The target is a bacterial DUF6165 family protein.

Target sequence: MTDTILVPVSAGELIDKITILNIKQAQIADDAKLANIRYELAELEKVRARLIDSVGDAYAQIPALEQELTDVNLKLWNAEDAIRDLERDGNFGSAFVDVARSIYRLNDGRASAKRKINLALGSSIVEEKGYAQY

Starting minibinder: GSSSMSEEEEERREEMIAIFPKILEQMLRRRFGDPENAEEEAKNIIRALARSAKDPDELARRFVRVMDALRN

Here is the predicted structure of the unmutated complex.
């Protein structure tokens, strides 16, 4: 990668990616993967710093919403482990469907948390993915 | 249920087709930097798996293999 290309993303998408990278950093032991994760996280933290400077006092709402997003993404990470364990055991019955359904519900919670961040910082009009579950 | 595919199997298959694309979309966004077409790609992948899988258990196993391949 010879150049950085700036792609417009919502504040919610930025914060979501940061929370996922923090979870990855805590969970992964491979040094090469960790180096890549740390590099990407450092770049996204620079973007967050510019966002904070841009929105000022409105950012005060974000730490609580970021924690909400972290909690959901950690639950998603753990549910992905659980569904992999069920596959390894050949268990595709009710327990499998229950875990898959919880992942679906957690995805709704993730989208809700991202939307709250976007609304708090005035980014709702750039939401392009149909994350609005209204 | 019905004899060719039980009502329970058909319900599980429909639940999987409804649920799996949402899960896969999240993983694609995590892996590839949140591309705009991740939802459509996830739906297309699950539709292809569903067409090739002979029953809901095979669909589920193949979906988990895709999840595992994307997690790293």

All structures and binding effects here are computed, not measured.

If the binder is given F20Q and E25K, it is predicted to bind the target worse. Binder F20, on helix 1, rests against target F96, while E25 only grazes target Y131. The variant has no reliable pose, so its contacts are unknown. Replacing an aromatic contact with a polar amide is the more obvious suspect, but the charge reversal may contribute.

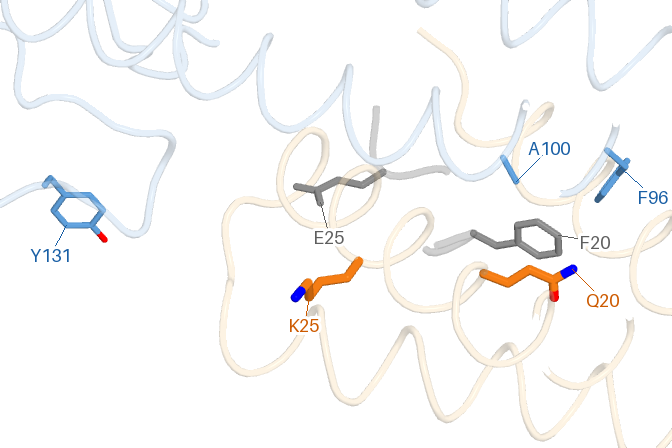
F20Q and E25K near target F96, A100 and Y131, with old side chains gray, new ones orange and target residues blue. In every panel, a dashed line is a polar contact in that particular model; a bond that most other predictions lack is treated as absent in the text.

The next variant carries V64G and R71K, and the computed verdict is strongly destabilizing for binding. On binder helix 3, V64 sits against target R84, E87 and F96. Binder R71 lies on target W77, hydrogen-bonds to its backbone and pairs with target D81. The variant cannot be placed with confidence. Glycine probably leaves a gap and loosens the helix, while lysine keeps the charge but lacks arginine's flat hydrogen-bonding group.

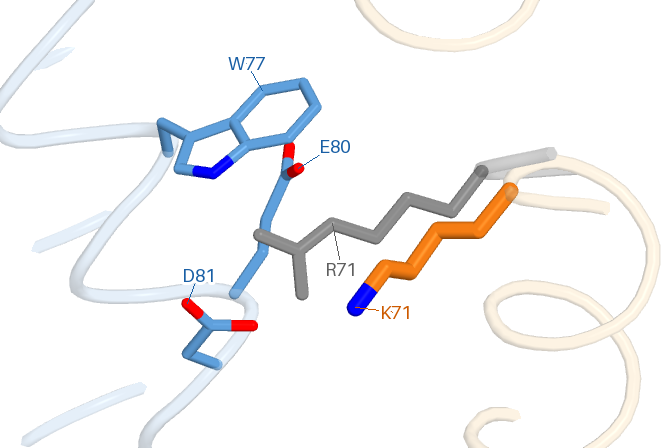
R71K near target W77, E80 and D81, with the variant laid onto the earlier pose.

Binding under D34L and A60T is predicted to be impaired. Binder D34 is a loop residue near the like-charged target E13, and A60 on helix 3 tucks against target F92 and F96. No dependable pose emerges. Branched threonine may crowd those rings, or leucine may suit the loop poorly.

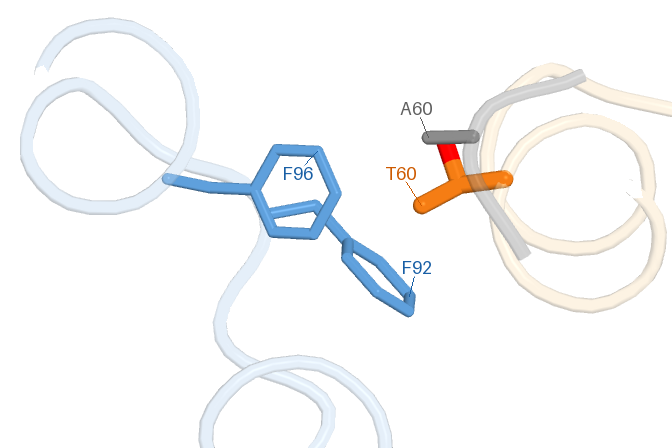
A60T beside target F92 and F96.

Give the binder Q26H and it is expected to bind much better. On helix 1, Q26 simply leans on target R110, whereas H26 packs against and hydrogen-bonds to both N107 and R110. Binder R71 also gains a salt bridge to target E80. In this background, the rigid ring plausibly holds its polar atoms where the target can use them. This variant replaces the starting design as the baseline.

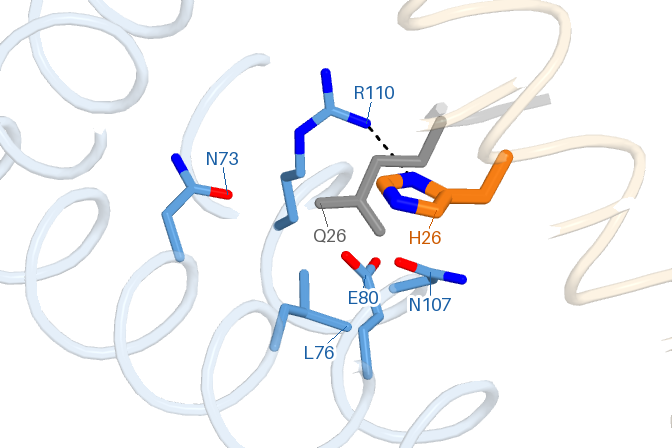
Q26H with target N107, R110 and E80 among the surrounding residues.

For M27W, the predicted verdict is destabilizing. Binder M27 on helix 1 hardly reaches target E80, and tryptophan both packs against it and donates a hydrogen bond. Those added contacts don't explain the loss, and the change is dropped.

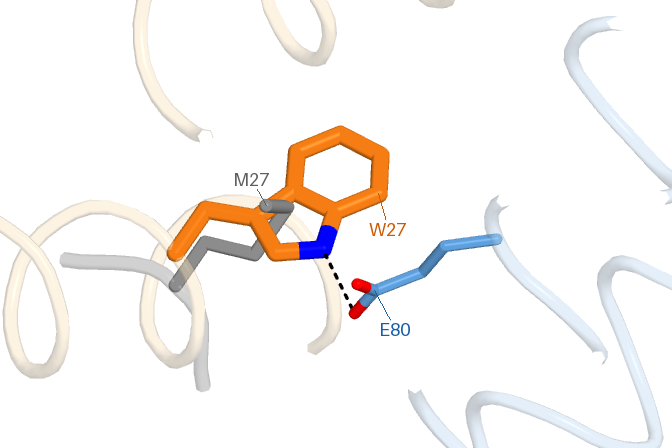
M27W beside target E80.

Modelled binding under F20K and A60N is severely impaired. Binder position 20 trades its contact with target F96 for a salt bridge to E87, and position 60 keeps target F92 but loses F96. The pose shifts, making new contacts elsewhere but breaking others, including the hydrogen bond from binder R12 to the target F92 backbone. Polar side chains appear to be poor partners for this aromatic patch.

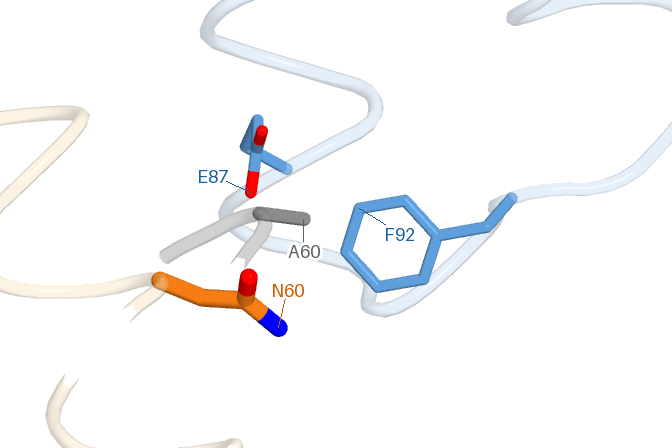
A60N near target E87 and F92, with the old binder laid onto the new pose.

With A60G and R65S, the binder is predicted to bind worse. Binder G60 only skims target F92 and F96, where alanine sits snugly. Further along helix 3, R65 has just a marginal contact with target E87 in this baseline, and serine has no consistent partner. The missing methyl group may matter, as may the lower helix propensity of both replacements.

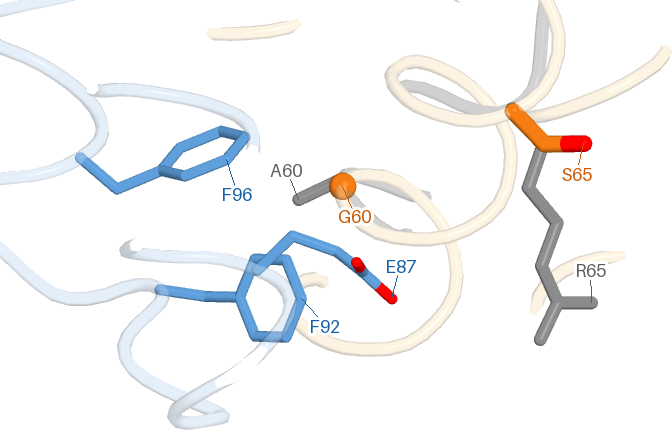
A60G and R65S with target E87, F92 and F96.

The variant with R30Y and R61M is computed to be strongly destabilizing for binding. On binder helix 1, Y30 still touches target I20 but gives up arginine's salt bridge to E80. On helix 3, M61 keeps target F92 and loses E87. Each change removes a positive charge next to a target acid, which probably accounts for the cost.

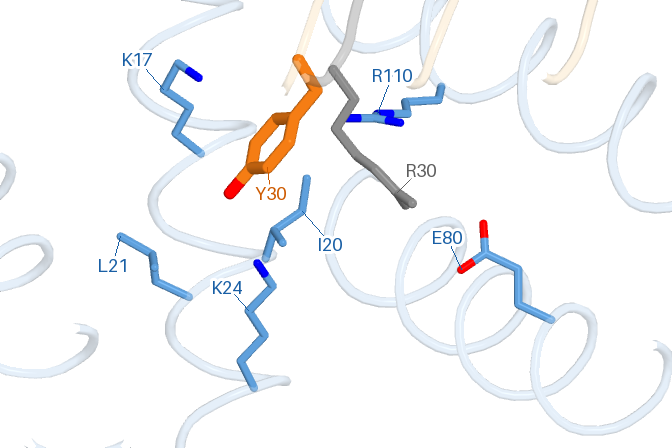
R30Y with nearby target residues including I20, K24, E80 and R110.

Binding under D34N is predicted to be preserved. The binder loop no longer puts a negative charge near target E13, and N34 makes no lasting contact. Binder K22 picks up a hydrogen bond to target Y104, with no clear net benefit. The repulsion seems to cost little, and the baseline keeps D34.

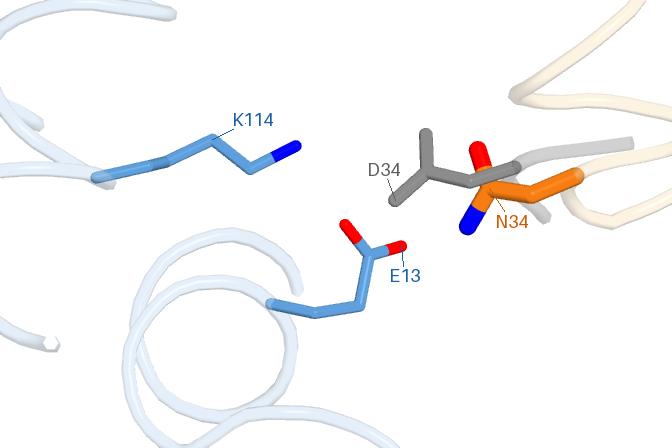
D34N near target E13 and K114.

If the binder gets K22Q and D57N, it is expected to bind much better. Binder K22 on helix 1 rests on target Y104. Q22 keeps that contact, packs against target N107, and hydrogen-bonds to the Y104 backbone, N107 and D108. On helix 3, N57 touches target F92 just as aspartate does. Elsewhere, binder R12 gains contact with target V97, and binder R65 pairs with target E87.

Glutamine's amide can both donate and accept hydrogen bonds, which plausibly suits this polar patch, but neither change is tested alone. Both join H26 in the new baseline.

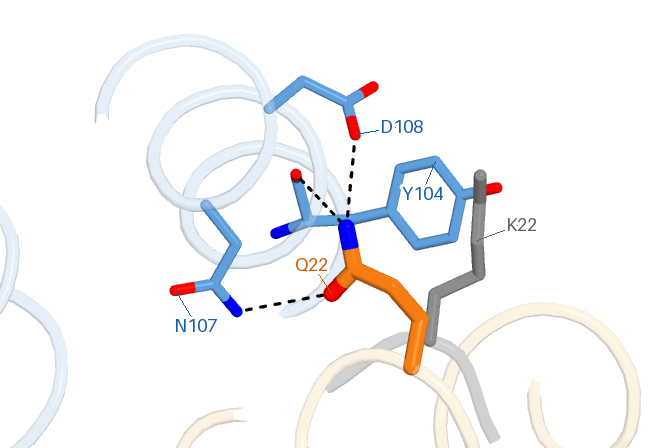
K22Q with target Y104, N107 and D108.

Next is the reversion H26Q, with a predicted verdict of neutral. Binder Q26 still packs against target N107 but lacks histidine's hydrogen bond to R110. Perhaps binder Q22 now secures this region well enough to make that bond dispensable, so a change's value can depend on its background. The baseline keeps H26.

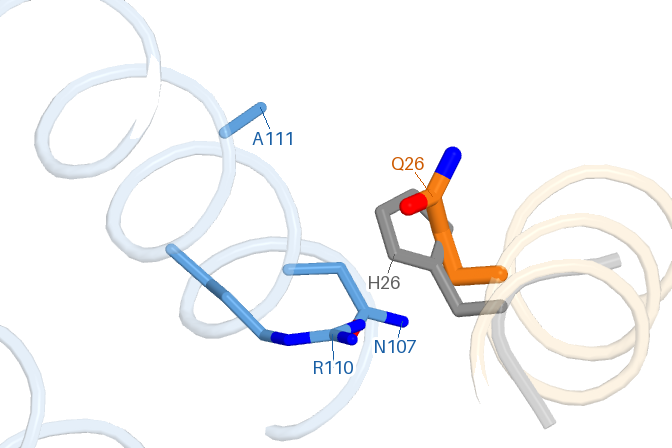
H26Q near target N107, R110 and A111.

Computed binding under R65D is severely impaired. Binder R65 forms a salt bridge with target E87 in this baseline, and aspartate puts a negative charge beside the same acid. Turning attraction into repulsion is the likely cause.

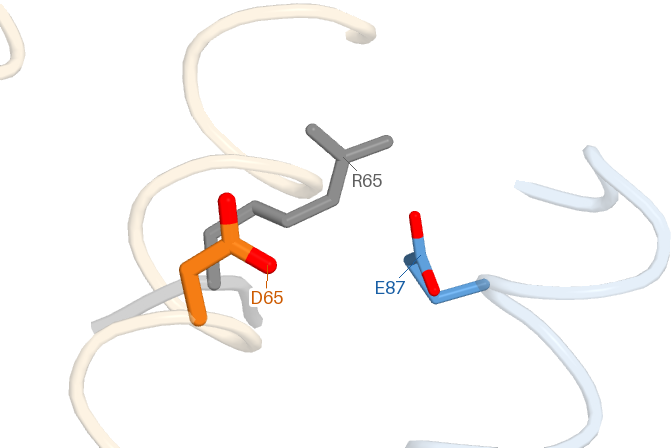
R65D beside target E87.

Given I23V and R71E, the binder is predicted to bind much worse. On helix 1, I23 covers target A100, I103 and Y104, while the shorter valine reaches only Y104. Binder E71 loses arginine's hold on target W77, E80 and D81, and sits unfavorably near E80, although it finds a salt bridge to R110. Binder Q22 also loses its bond to the target Y104 backbone. Thinner packing and mismatched charge could both contribute.

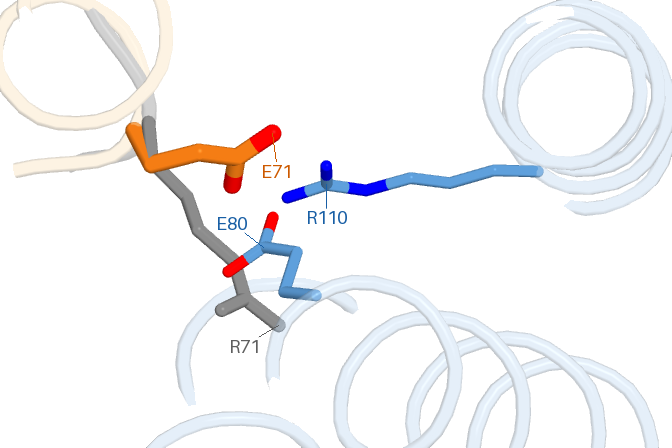
R71E near target E80 and R110, with the old binder laid onto the new pose.

For E15R with R30L, the modelled verdict is strongly destabilizing. In the baseline, E15 on binder helix 1 lies against target V97 and pairs with R101, while binder R30 pairs with target E80. The variant has no trustworthy pose, but neither replacement could keep its salt bridge, and R15 may repel target R101.

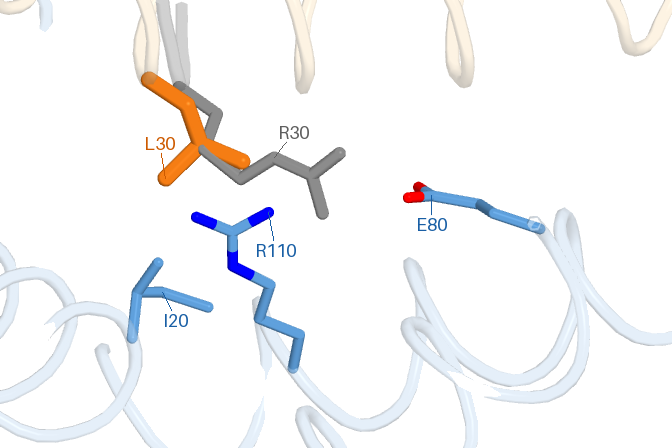
R30L with target I20, E80 and R110.

Binding under I19E and R71F is predicted to be greatly impaired. Binder I19 on helix 1 nestles against target A100, R101 and Y104, where a carboxylate would probably be costly to bury. Phenylalanine at binder position 71 cannot supply arginine's hydrogen bond or salt bridges. The variant's pose is uncertain, so this reasoning rests on the old contacts.

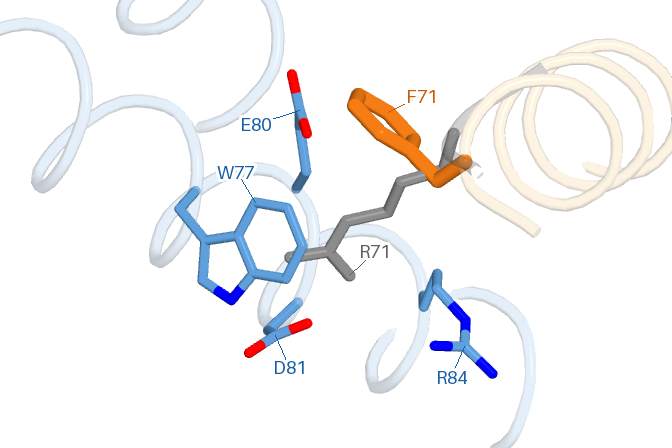
R71F near target W77, E80, D81 and R84, with the variant laid onto the earlier pose.

With M27H and R71Y, the binder is expected to bind much worse. Binder H27 hydrogen-bonds to target E80, but Y71 merely brushes target K24, W77, E80 and R84. Binder R30 also loses its salt bridge to target E80 and ends up near the positive R110. A neutral hydrogen bond seems a poor exchange for charge pairing at this acidic patch.

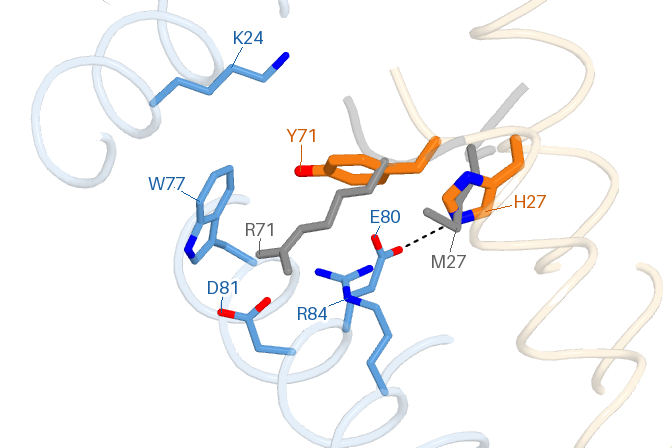
R71Y and M27H with target K24, W77, E80, D81 and R84.

The single change R12I is computed to be strongly destabilizing for binding. Binder R12 on helix 1 hydrogen-bonds to the target F92 backbone and lies along G93 and V97. Isoleucine retains only G93. Further away, binder Q22 loses its bonds to target Y104 and N107, and binder R65 loses its salt bridge. Arginine's reach and polar tip may therefore help seat the whole binder.

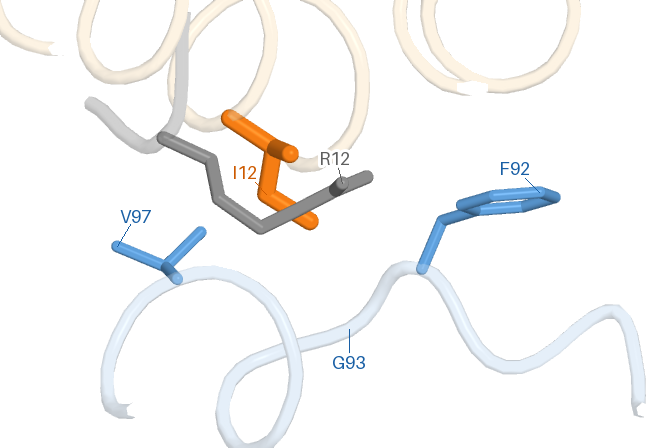
R12I near target F92, G93 and V97.

Predicted binding under E15R and I23Y is severely impaired. Binder R15 keeps target V97 but loses R101. Binder Y23 keeps target I103, leaves A100 and Y104, and reaches I83 and E80, hydrogen-bonding to the latter's backbone. Binder H26 gains contacts, while R12 and I19 lose some packing. The bulky ring may displace helix 1, though its effect cannot be separated from the charge reversal.

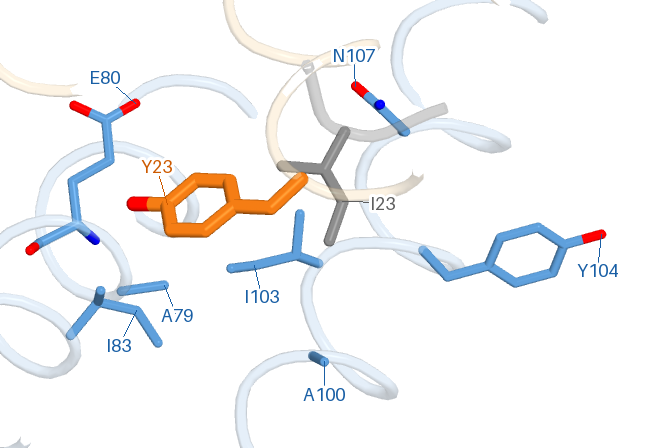
I23Y among target residues including E80, I83, A100, I103 and Y104.

The best design overall carries K22Q, Q26H and D57N. It has a confidently modelled interface and is predicted to bind much better than the start.

Final sequence: GSSSMSEEEEERREEMIAIFPQILEHMLRRRFGDPENAEEEAKNIIRALARSAKDPNELARRFVRVMDALRN

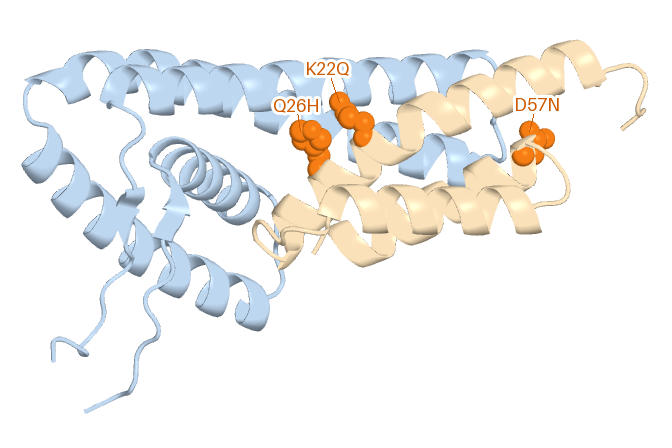
The final complex, with the target pale blue, the binder pale orange and side chains that differ from the start as orange spheres.

Against this target, the predictions favor a closely fitted hydrophobic center. Binder I19 and I23 cover the surface around target A100 and Y104, while binder F20, A60 and V64 meet the patch around target F92 and F96. Beside that center, they favor neutral hydrogen-bonding side chains. Binder Q22, tested together with N57, engages target Y104, N107 and D108, and with that pair present either histidine or glutamine serves at position 26.

Around the edge, the predictions favor arginine at binder position 12 for the target F92 backbone, arginines at 30, 61, 65 and 71 facing target E80, D81 and E87, and glutamate at 15 facing target R101. They argue against reversing or removing those charges, putting tryptophan at binder position 27, and making the center more polar, smaller or bulkier. The evidence is most direct for R12I, R65D and M27W, since the other warnings come from paired changes.